Mutating a minibinder against an ester cyclase

The target is an ester cyclase from Pseudomonadota, possibly a single domain of it: MNKPNVIPYGHPGFLAAYGAVWSSGDGALLASYFSVDARYVESSYNHSYDGREQIARFSRFMHAFSRDVKIEYVSHCGDTKLFALEWVWSGIATGPIRIDGVIYPASNTRYEIPGVAVCRANEDGEITYHRDYYDLLTLMRQLGIAPSQVE

The starting design, a minibinder of 79 residues: SDEEEYEKEVKEAFEVYFKSALENLKNRAKDGASKKELKKLYENKSSQFEIYFEDVPEDLMEEGKEMLEERLLGFVLKQ

Predicted structure:
């Protein structure tokens, strides 16, 4: 089986390639960016996805929630072992979403969410850790969802 | 009982999920999506369902997977 063409961080074209693979919904190509035992963490839902199969599954989840999914990495800093990426995530929320244990039906609205990823990579350029940070309240407001009340 | 209430809440969440997911597939079909595109969306929804309900007991997860096949895949295959 031929390996997909992967551009690691620190090389020209990484930001465009990595954003394009997330945007594509190609879970197999996305998974090839990661080490076998990599951890992906989505901070707003407090979920981690361990290993290539779970990370590919998360990519498929994004495309069940939305159409026209776009992840655009717009800036970066760091080195080949520890780096940060600013991103913009957008789409049209045509499917249901679960937030804090509650399933909400599709809002059918466009959303656009800025955020940051903190990443680590091994000596072979494979990502071993990717953690997203963004404001869930901003997403909820764009989807027309009132935040849960907490005592 | 607490177990009966928990099962009821899970099944209610399933119904909300599947109603919206099926409506999404129906809307895409009405907008001219091919059977191949609908099948891809179904596969994405299967993954989404497994993530959303990963913590439910195995027998409820099996029930949910039957609903994925019956309601969502069943619709796609008829297109």
């Amino acid at each position: 089986m031929n390996k997909p063409n992967v551009i690691p961080y620190g090389h020209p074209g990484f930001l465009a390639a990595y954003g394009a693979v997330w945007s594509s919904g190609d879970g197999a190509l996305l998974a090839s960016y990661f080490s076998v035992d990599a951890r992906y963490v989505e901070s707003s839902y407090n979920h981690s996805y361990d290993g290539r199969e779970q990370i590919a599954r998360f990519s498929r989840f994004m495309h069940a929630f939305s159409r026209d999914v776009k992840i655009e990495y717009v800036s970066h800093c760091g080195d080949t072992k520890l780096f940060a990426l600013e991103w913009v995530w957008s789409g049209i929320a045509t499917g249901p979403i679960r937030i804090d244990g509650v399933i909400y039906p599709a809002s059918n609205t466009r959303y656009e969410i800025p955020g940051v990823a903190v990443c680590r990579a091994n000596e072979d350029g494979e990502i071993t850790y990717h953690r997203d940070y963004y404001d869930l309240l901003t997403l909820m407001r764009q989807l027309g969802i009132a935040p849960s009340q907490v005592e | 009982s607490d177990e009966e209430e928990y099962e009821k809440e899970v099944k209610e969440a399933f119904e909300v999920y599947f109603k919206s997911a099926l409506e999404n597939l129906k809307n895409r079909a009405k907008d001219g999506a091919s059977k191949k595109e609908l099948k891809k969306l179904y596969e994405n929804k299967s993954s989404q369902f497994e993530i959303y309900f990963e913590d439910v007991p195995e027998d409820l997860m099996e029930e949910g997977k039957e609903m994925l096949e019956e309601r969502l895949l069943g619709f796609v295959l008829k297109q």

All structures and binding outcomes here are computed, not measured.

Where does the Ala21 to Met mutant stand relative to its parent, the starting design? Far behind in predicted binding. Ala21, in the binder's first helix, just grazes the target's Pro96, and the mutant cannot be placed reliably on the target. The longer side chain may lack room beside that loop.

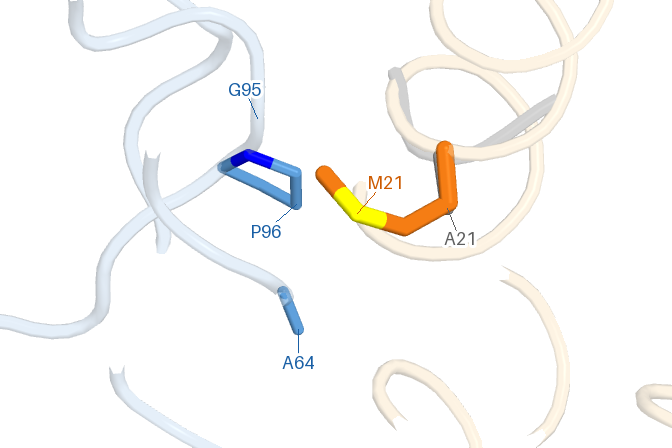
Ala21 to Met laid onto the parent's pose by the target's Ala64, Gly95 and Pro96, with the old side chain gray, the new one orange and target residues blue. These views use one predicted model apiece and draw its polar contacts as dashes; some don't hold up in repeat predictions, and the text doesn't count them.

Does Ser20 to Thr enhance predicted affinity? No, it greatly diminishes it. The binder's Ser20, also in the first helix, rests against the target's Pro96 and Pro105 and hydrogen bonds to the backbone of Ala106. The mutant has no dependable bound arrangement. Threonine keeps the hydroxyl, so its extra methyl group probably fits poorly here.

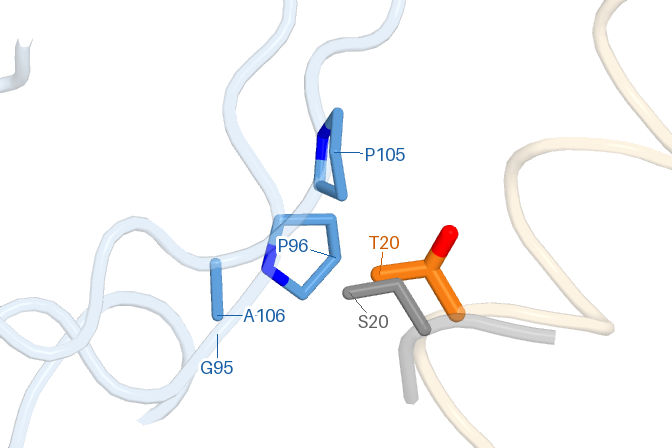
Ser20 to Thr, with the target's Gly95, Pro96, Pro105 and Ala106.

Would Tyr52 to Val leave binding unaffected? No, binding is predicted to drop steeply. Tyr52, in the binder's second helix, lies against the target's Phe61, Ile97, Arg98 and Ile103 and forms backbone hydrogen bonds with Arg98. With valine, the complex becomes uncertain. A side chain branched so near the main chain might disturb that bonding.

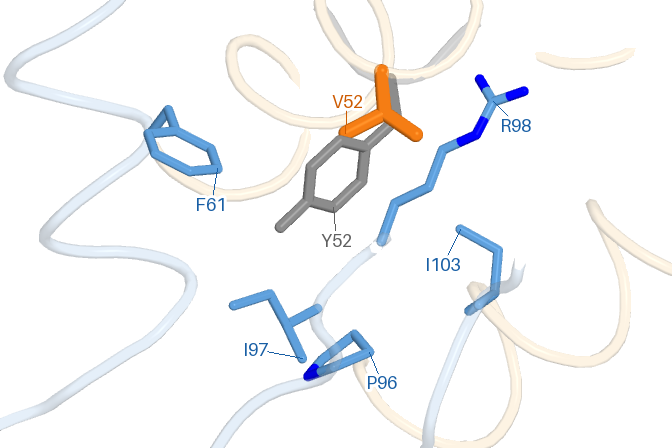
Tyr52 to Val laid onto the parent's pose, with the target's Phe61, Pro96, Ile97, Arg98 and Ile103.

How does Tyr52 to Phe compare with the parent? It too is modelled far behind, with no clear placement. Only the hydroxyl is removed, so an aromatic ring alone does not suffice in this parent. Perhaps a ring this close to the target's backbone needs a polar group to go with it.

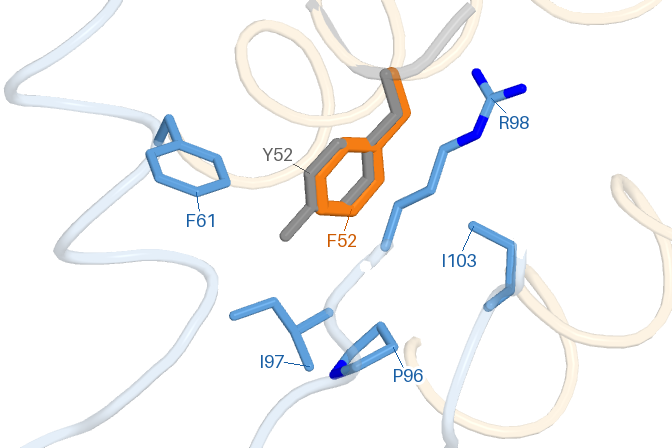
Tyr52 to Phe, with the target's Phe61, Pro96, Ile97, Arg98 and Ile103.

Is Lys45 to Glu expected to bind more tightly? No, much more weakly. Lys45, in the binder's second helix, hydrogen bonds to the backbone of the target's Ala64, and the mutant finds no convincing position. A negative charge is plausibly unwelcome beside backbone carbonyl oxygens.

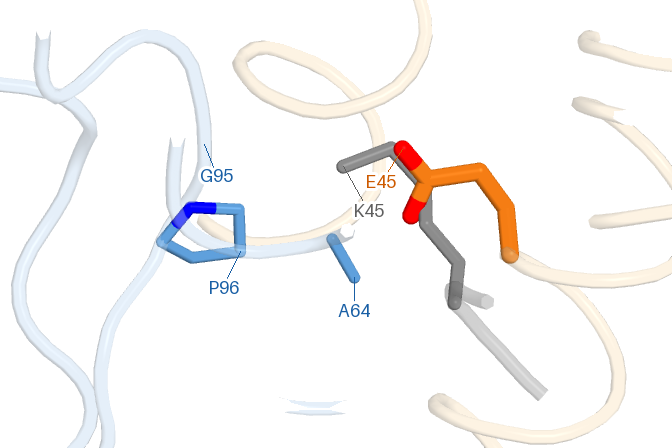
Lys45 to Glu, with the target's Ala64, Gly95 and Pro96.

Is it true that Gln48 to Trp makes no difference? No, predicted binding falls sharply. Gln48, in the binder's second helix, bridges two parts of the target, touching Phe61 and Ala64 in a helix and hydrogen bonding to the backbone of Pro96 in a loop. The mutant's placement is unreliable; tryptophan is probably too bulky to reproduce that fit.

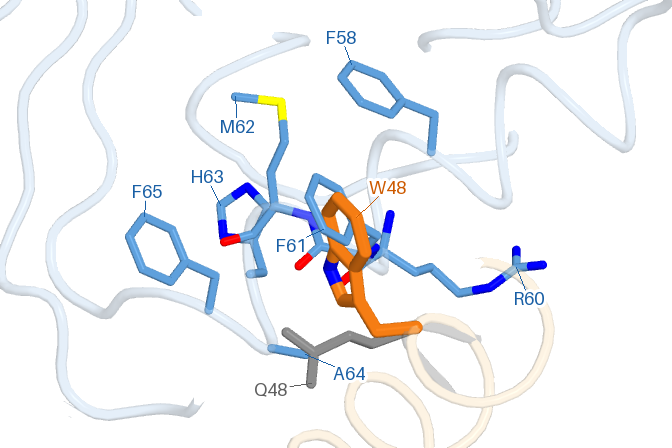
Gln48 to Trp laid onto the parent's pose, with the target's Phe58 and Arg60 through Phe65.

Where does Ile51 to Ala stand? Far behind the parent, by prediction. Ile51, further along the binder's second helix, covers the target's Arg57 and Phe61. Alanine yields no trustworthy complex, likely because a methyl group leaves much of that surface uncovered.

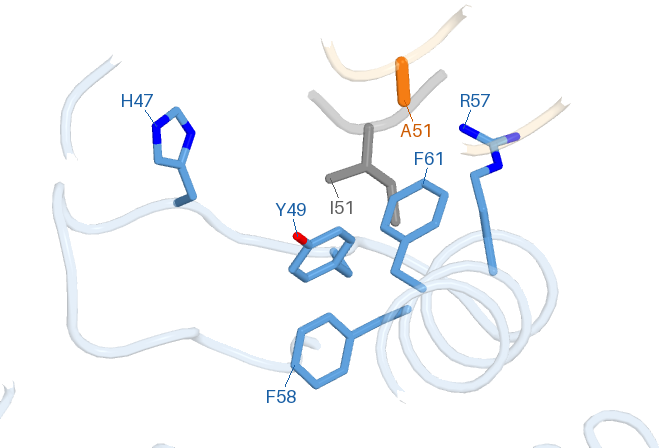
Ile51 to Ala, with the target's His47, Tyr49, Arg57, Phe58 and Phe61.

Does Val16 to Thr improve predicted affinity? No, it is comparable, and the parent stays. In the binder's first helix, both similarly shaped residues lean on the target's Ile103, suggesting that a hydroxyl is tolerated here. Elsewhere, the binder's Glu54 gains a hydrogen bond to the target's His47, while the binder's Tyr52 loses touch with the target's Ile103.

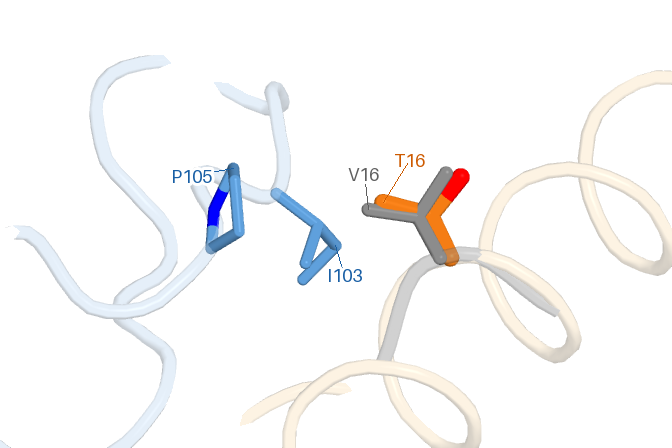
Val16 to Thr, with the target's Ile103 and Pro105.

Would binding be unchanged by Glu54 to Asp? No, it is expected to drop. Glu54, in a binder loop, only brushes the target's His47, and the mutant's position is uncertain. Aspartate keeps the charge but has less reach, which may matter, though so faint a contact explains little.

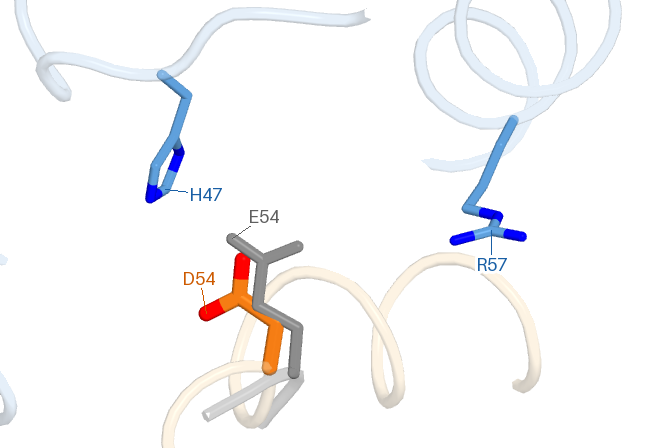
Glu54 to Asp, with the target's His47 and Arg57.

How does Gln48 to Gly fare against the parent? Its predicted binding is far poorer, with no settled placement. Glycine has no side chain to meet the target's Phe61, Ala64 or Pro96, and it tends to loosen helices. Together with the tryptophan result, this suggests that the site needs glutamine's size and hydrogen bonding.

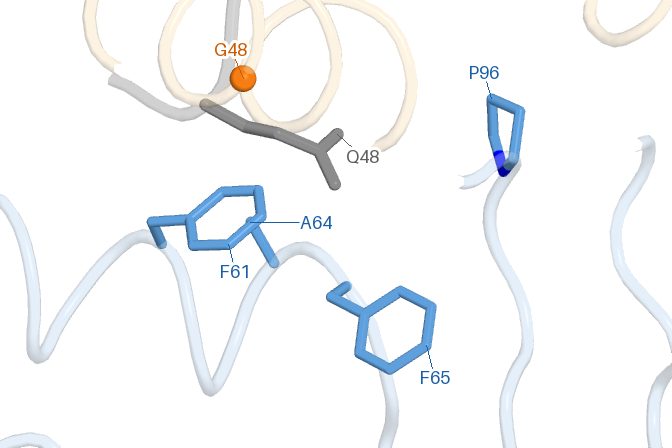
Gln48 to Gly, with the target's Phe61, Ala64, Phe65 and Pro96.

Does Ser47 to Ala show enhanced affinity? Yes, greatly enhanced in the prediction, and it becomes the parent. Ser47, in the binder's second helix, hydrogen bonds to the target's Arg60, whereas alanine lightly touches Arg57, Arg60 and Phe61. The binder's Lys45 gains a hydrogen bond to the target's Gly95 backbone. The binder's Ser20 loses its hold on the target's Pro105 and Ala106, and the binder's Asn24 loses its bond to the target's Thr94 backbone. These contacts hardly explain the gain; alanine may steady the helix and suit the nonpolar surface nearby.

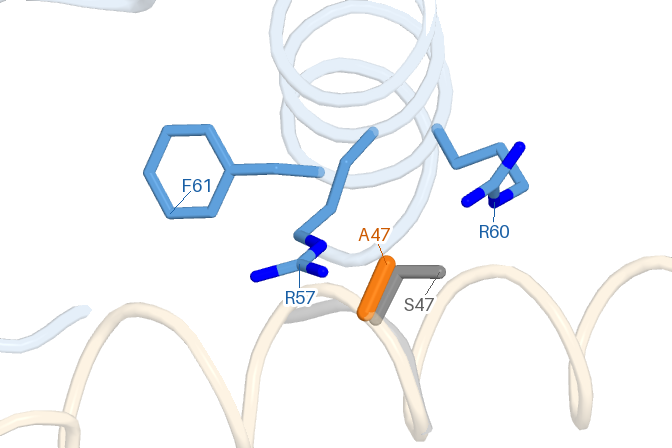
Ser47 to Ala, with the target's Arg57, Arg60 and Phe61.

Would Ala13 to Glu leave the new parent's binding as it is? No, a large drop is predicted. Ala13, in the binder's first helix, grazes the target's Ile103, while glutamate forms a salt bridge with the target's Arg98. The binder's Ser20, Asn24 and Phe53 gain contacts too, and its Lys45 loses the bond to the target's Gly95. The contacts do not account for the drop, but the cost of confining a charge could outweigh the salt bridge.

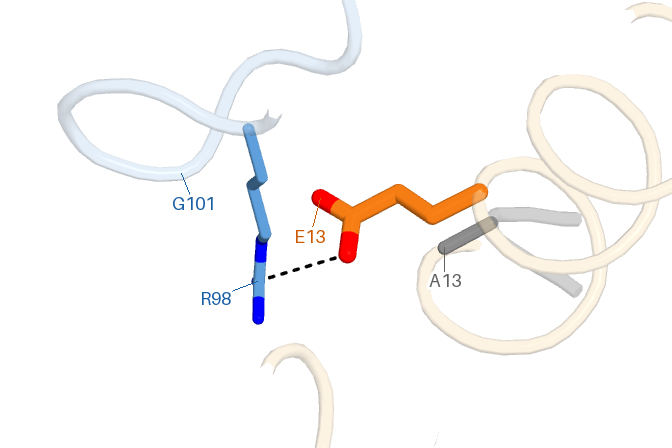
Ala13 to Glu, with the target's Arg98 and Gly101.

Where does Leu41 to Ile stand relative to the parent? Far behind, as modelled. Leu41, in the binder's second helix, skims the target's His63 and Ala64. Isoleucine keeps no lasting contact, although the binder's Asn24 regains its bond to the target's Thr94. Branching next to the backbone may suit this helix less well.

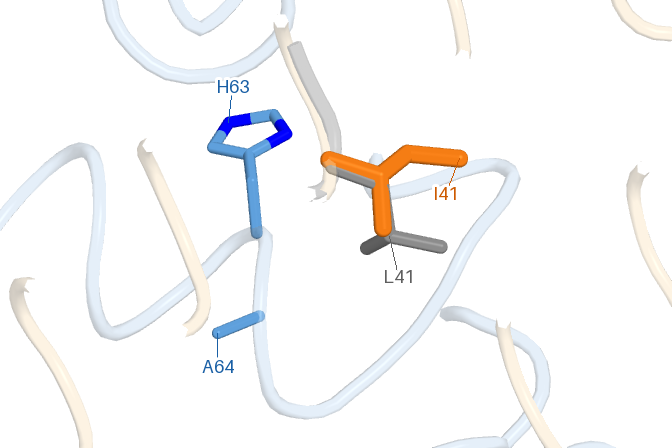
Leu41 to Ile, with the target's His63 and Ala64.

Does Leu41 to Val raise predicted affinity? No, it lowers it greatly. Valine likewise fails to stay in touch with the target, though the binder's Phe53 now rests on the target's Arg98. Both replacements branch early, so leucine's shape may be supporting the binder's own fold as well as reaching the target.

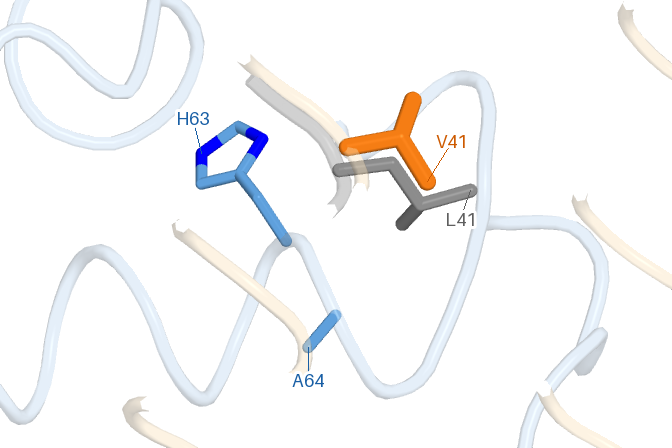
Leu41 to Val, with the target's His63 and Ala64.

Is binding indifferent to Phe53 to Leu? No, it is computed to fall steeply. Phe53, at the end of the binder's second helix, has only slight contact with the target's Arg98 and Ile103 in this parent, yet the mutant cannot be positioned with confidence. The ring may have a structural role that these contacts do not reveal.

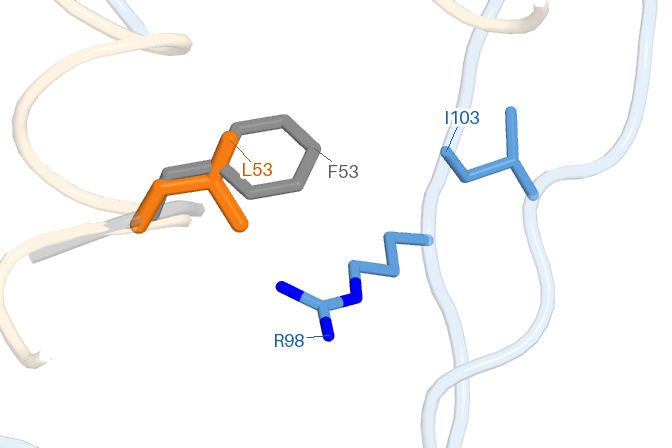
Phe53 to Leu laid onto the parent's pose, with the target's Arg98 and Ile103.

How does Tyr52 to Ser compare with the parent? It comes out ahead in predicted binding and is carried forward. Serine gives up tyrosine's contacts with the target's Phe61 and Ile97 but still touches Arg98 and hydrogen bonds to it through the binder's main chain. The binder's Ser20 recovers the target's Pro105 and Ala106, and the binder's Lys45 trades its bond to the target's Gly95 for packing against Ala64. A small polar residue may let the helices settle more closely. Valine and phenylalanine both lack a hydroxyl, but they were tried before Ala47 was present, so the comparison is imperfect.

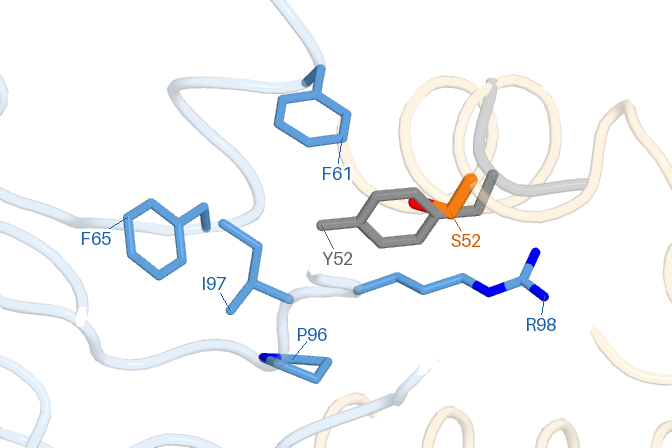
Tyr52 to Ser, with the target's Phe61, Phe65, Pro96, Ile97 and Arg98.

Does Ala21 to Met enhance affinity now that the parent carries Ala47 and Ser52? No, predicted affinity is diminished. Methionine sits against the target's Pro96, as alanine does here, and the binder's Gln48 picks up the target's Phe65. However, the binder's Asn24, Lys45 and Ala47 lose contacts with the target's Thr94, Ala64 and Arg60, respectively. The extra bulk seems to nudge its neighbors out of place.

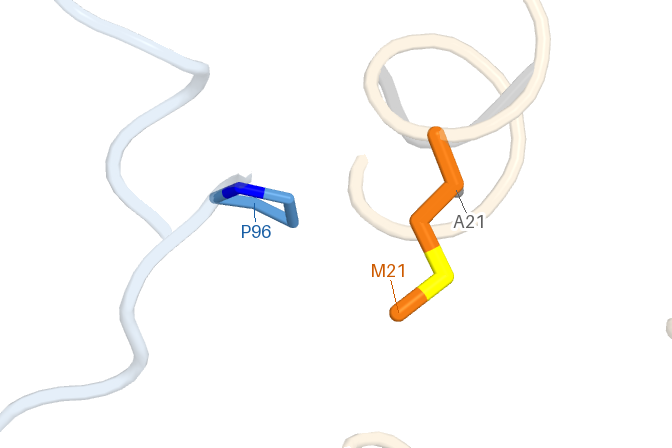
Ala21 to Met, with the target's Pro96.

Would Lys45 to Arg leave binding unaffected? No, it is predicted to weaken greatly. The parent's lysine lies against the target's Ala64 and bonds to its backbone, while arginine gives no reliable complex. Positive charge alone is evidently not enough; the broad charged tip may be hard to accommodate.

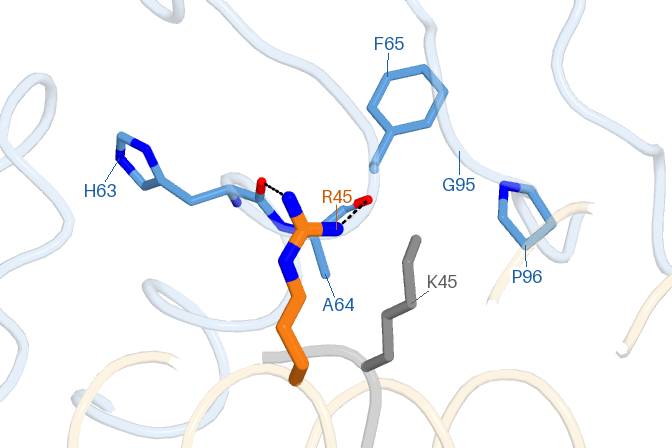
Lys45 to Arg, with the target's His63, Ala64, Phe65, Gly95 and Pro96.

Where does Lys45 to Tyr stand relative to the parent? Ahead in predicted binding, and it is kept. Tyrosine gives up the backbone hydrogen bond but spans the target's Ala64 and Pro96, while the binder's Ala21 loses its packing against that proline. Given the glutamate and arginine results, an uncharged ring seems to suit this largely nonpolar spot better than a charge does.

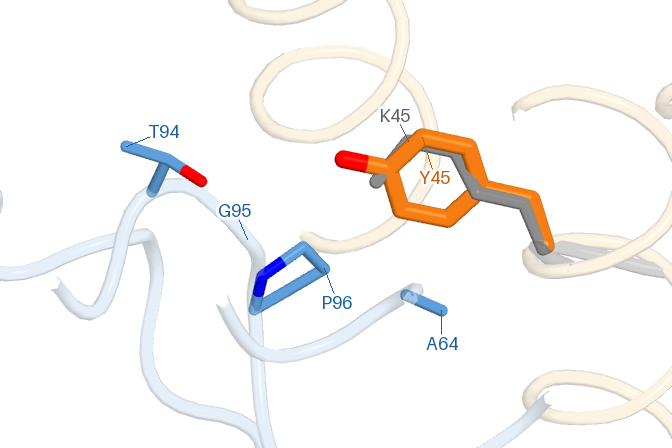
Lys45 to Tyr, with the target's Ala64, Thr94, Gly95 and Pro96.

The best design overall combines Ser47 to Ala, Tyr52 to Ser and Lys45 to Tyr. It has a confidently modelled interface and is predicted to bind far better than the start.

Its sequence: SDEEEYEKEVKEAFEVYFKSALENLKNRAKDGASKKELKKLYENYSAQFEISFEDVPEDLMEEGKEMLEERLLGFVLKQ

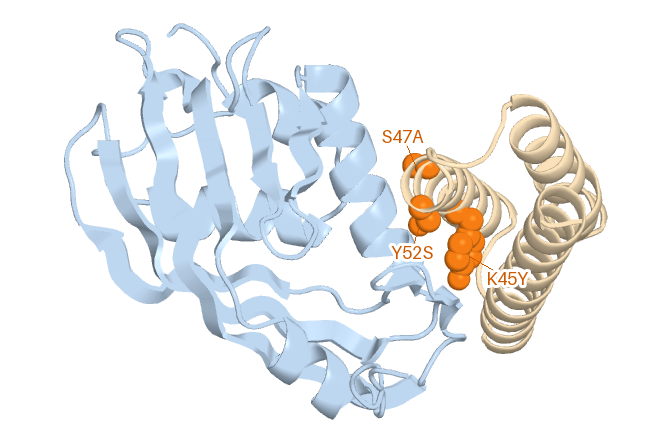
The final complex, with the target pale blue, the binder pale orange and the side chains that differ from the start as orange spheres.

What does this target want from a binder? Along the target's helix from Arg57 to Ala64, the predictions favor close, mostly nonpolar packing from the binder's second helix: a small Ala47, a larger Ile51 and an aromatic Tyr45 that also reaches the target's Pro96. The binder's Gln48 joins packing with a backbone hydrogen bond, and its Asn44 adds contact but was never varied. By the target's Arg98, they favor a small polar Ser52 in the binder, followed by the ring of Phe53 and by Glu54, which reaches the target's His47. The binder's Asp55, also unvaried, pairs with the target's Arg98.

Against the target's Pro96, Ile103 and Pro105, the binder's first helix offers Val16, Tyr17 and Ser20. The predictions tolerate threonine at binder position 16 but favor keeping positions 13, 20 and 21 small. They disfavor isoleucine or valine at 41, glutamate or arginine at 45, tryptophan or glycine at 48, and valine or phenylalanine at 52. They also caution against treating a faint contact as dispensable, or a new salt bridge as a sure gain.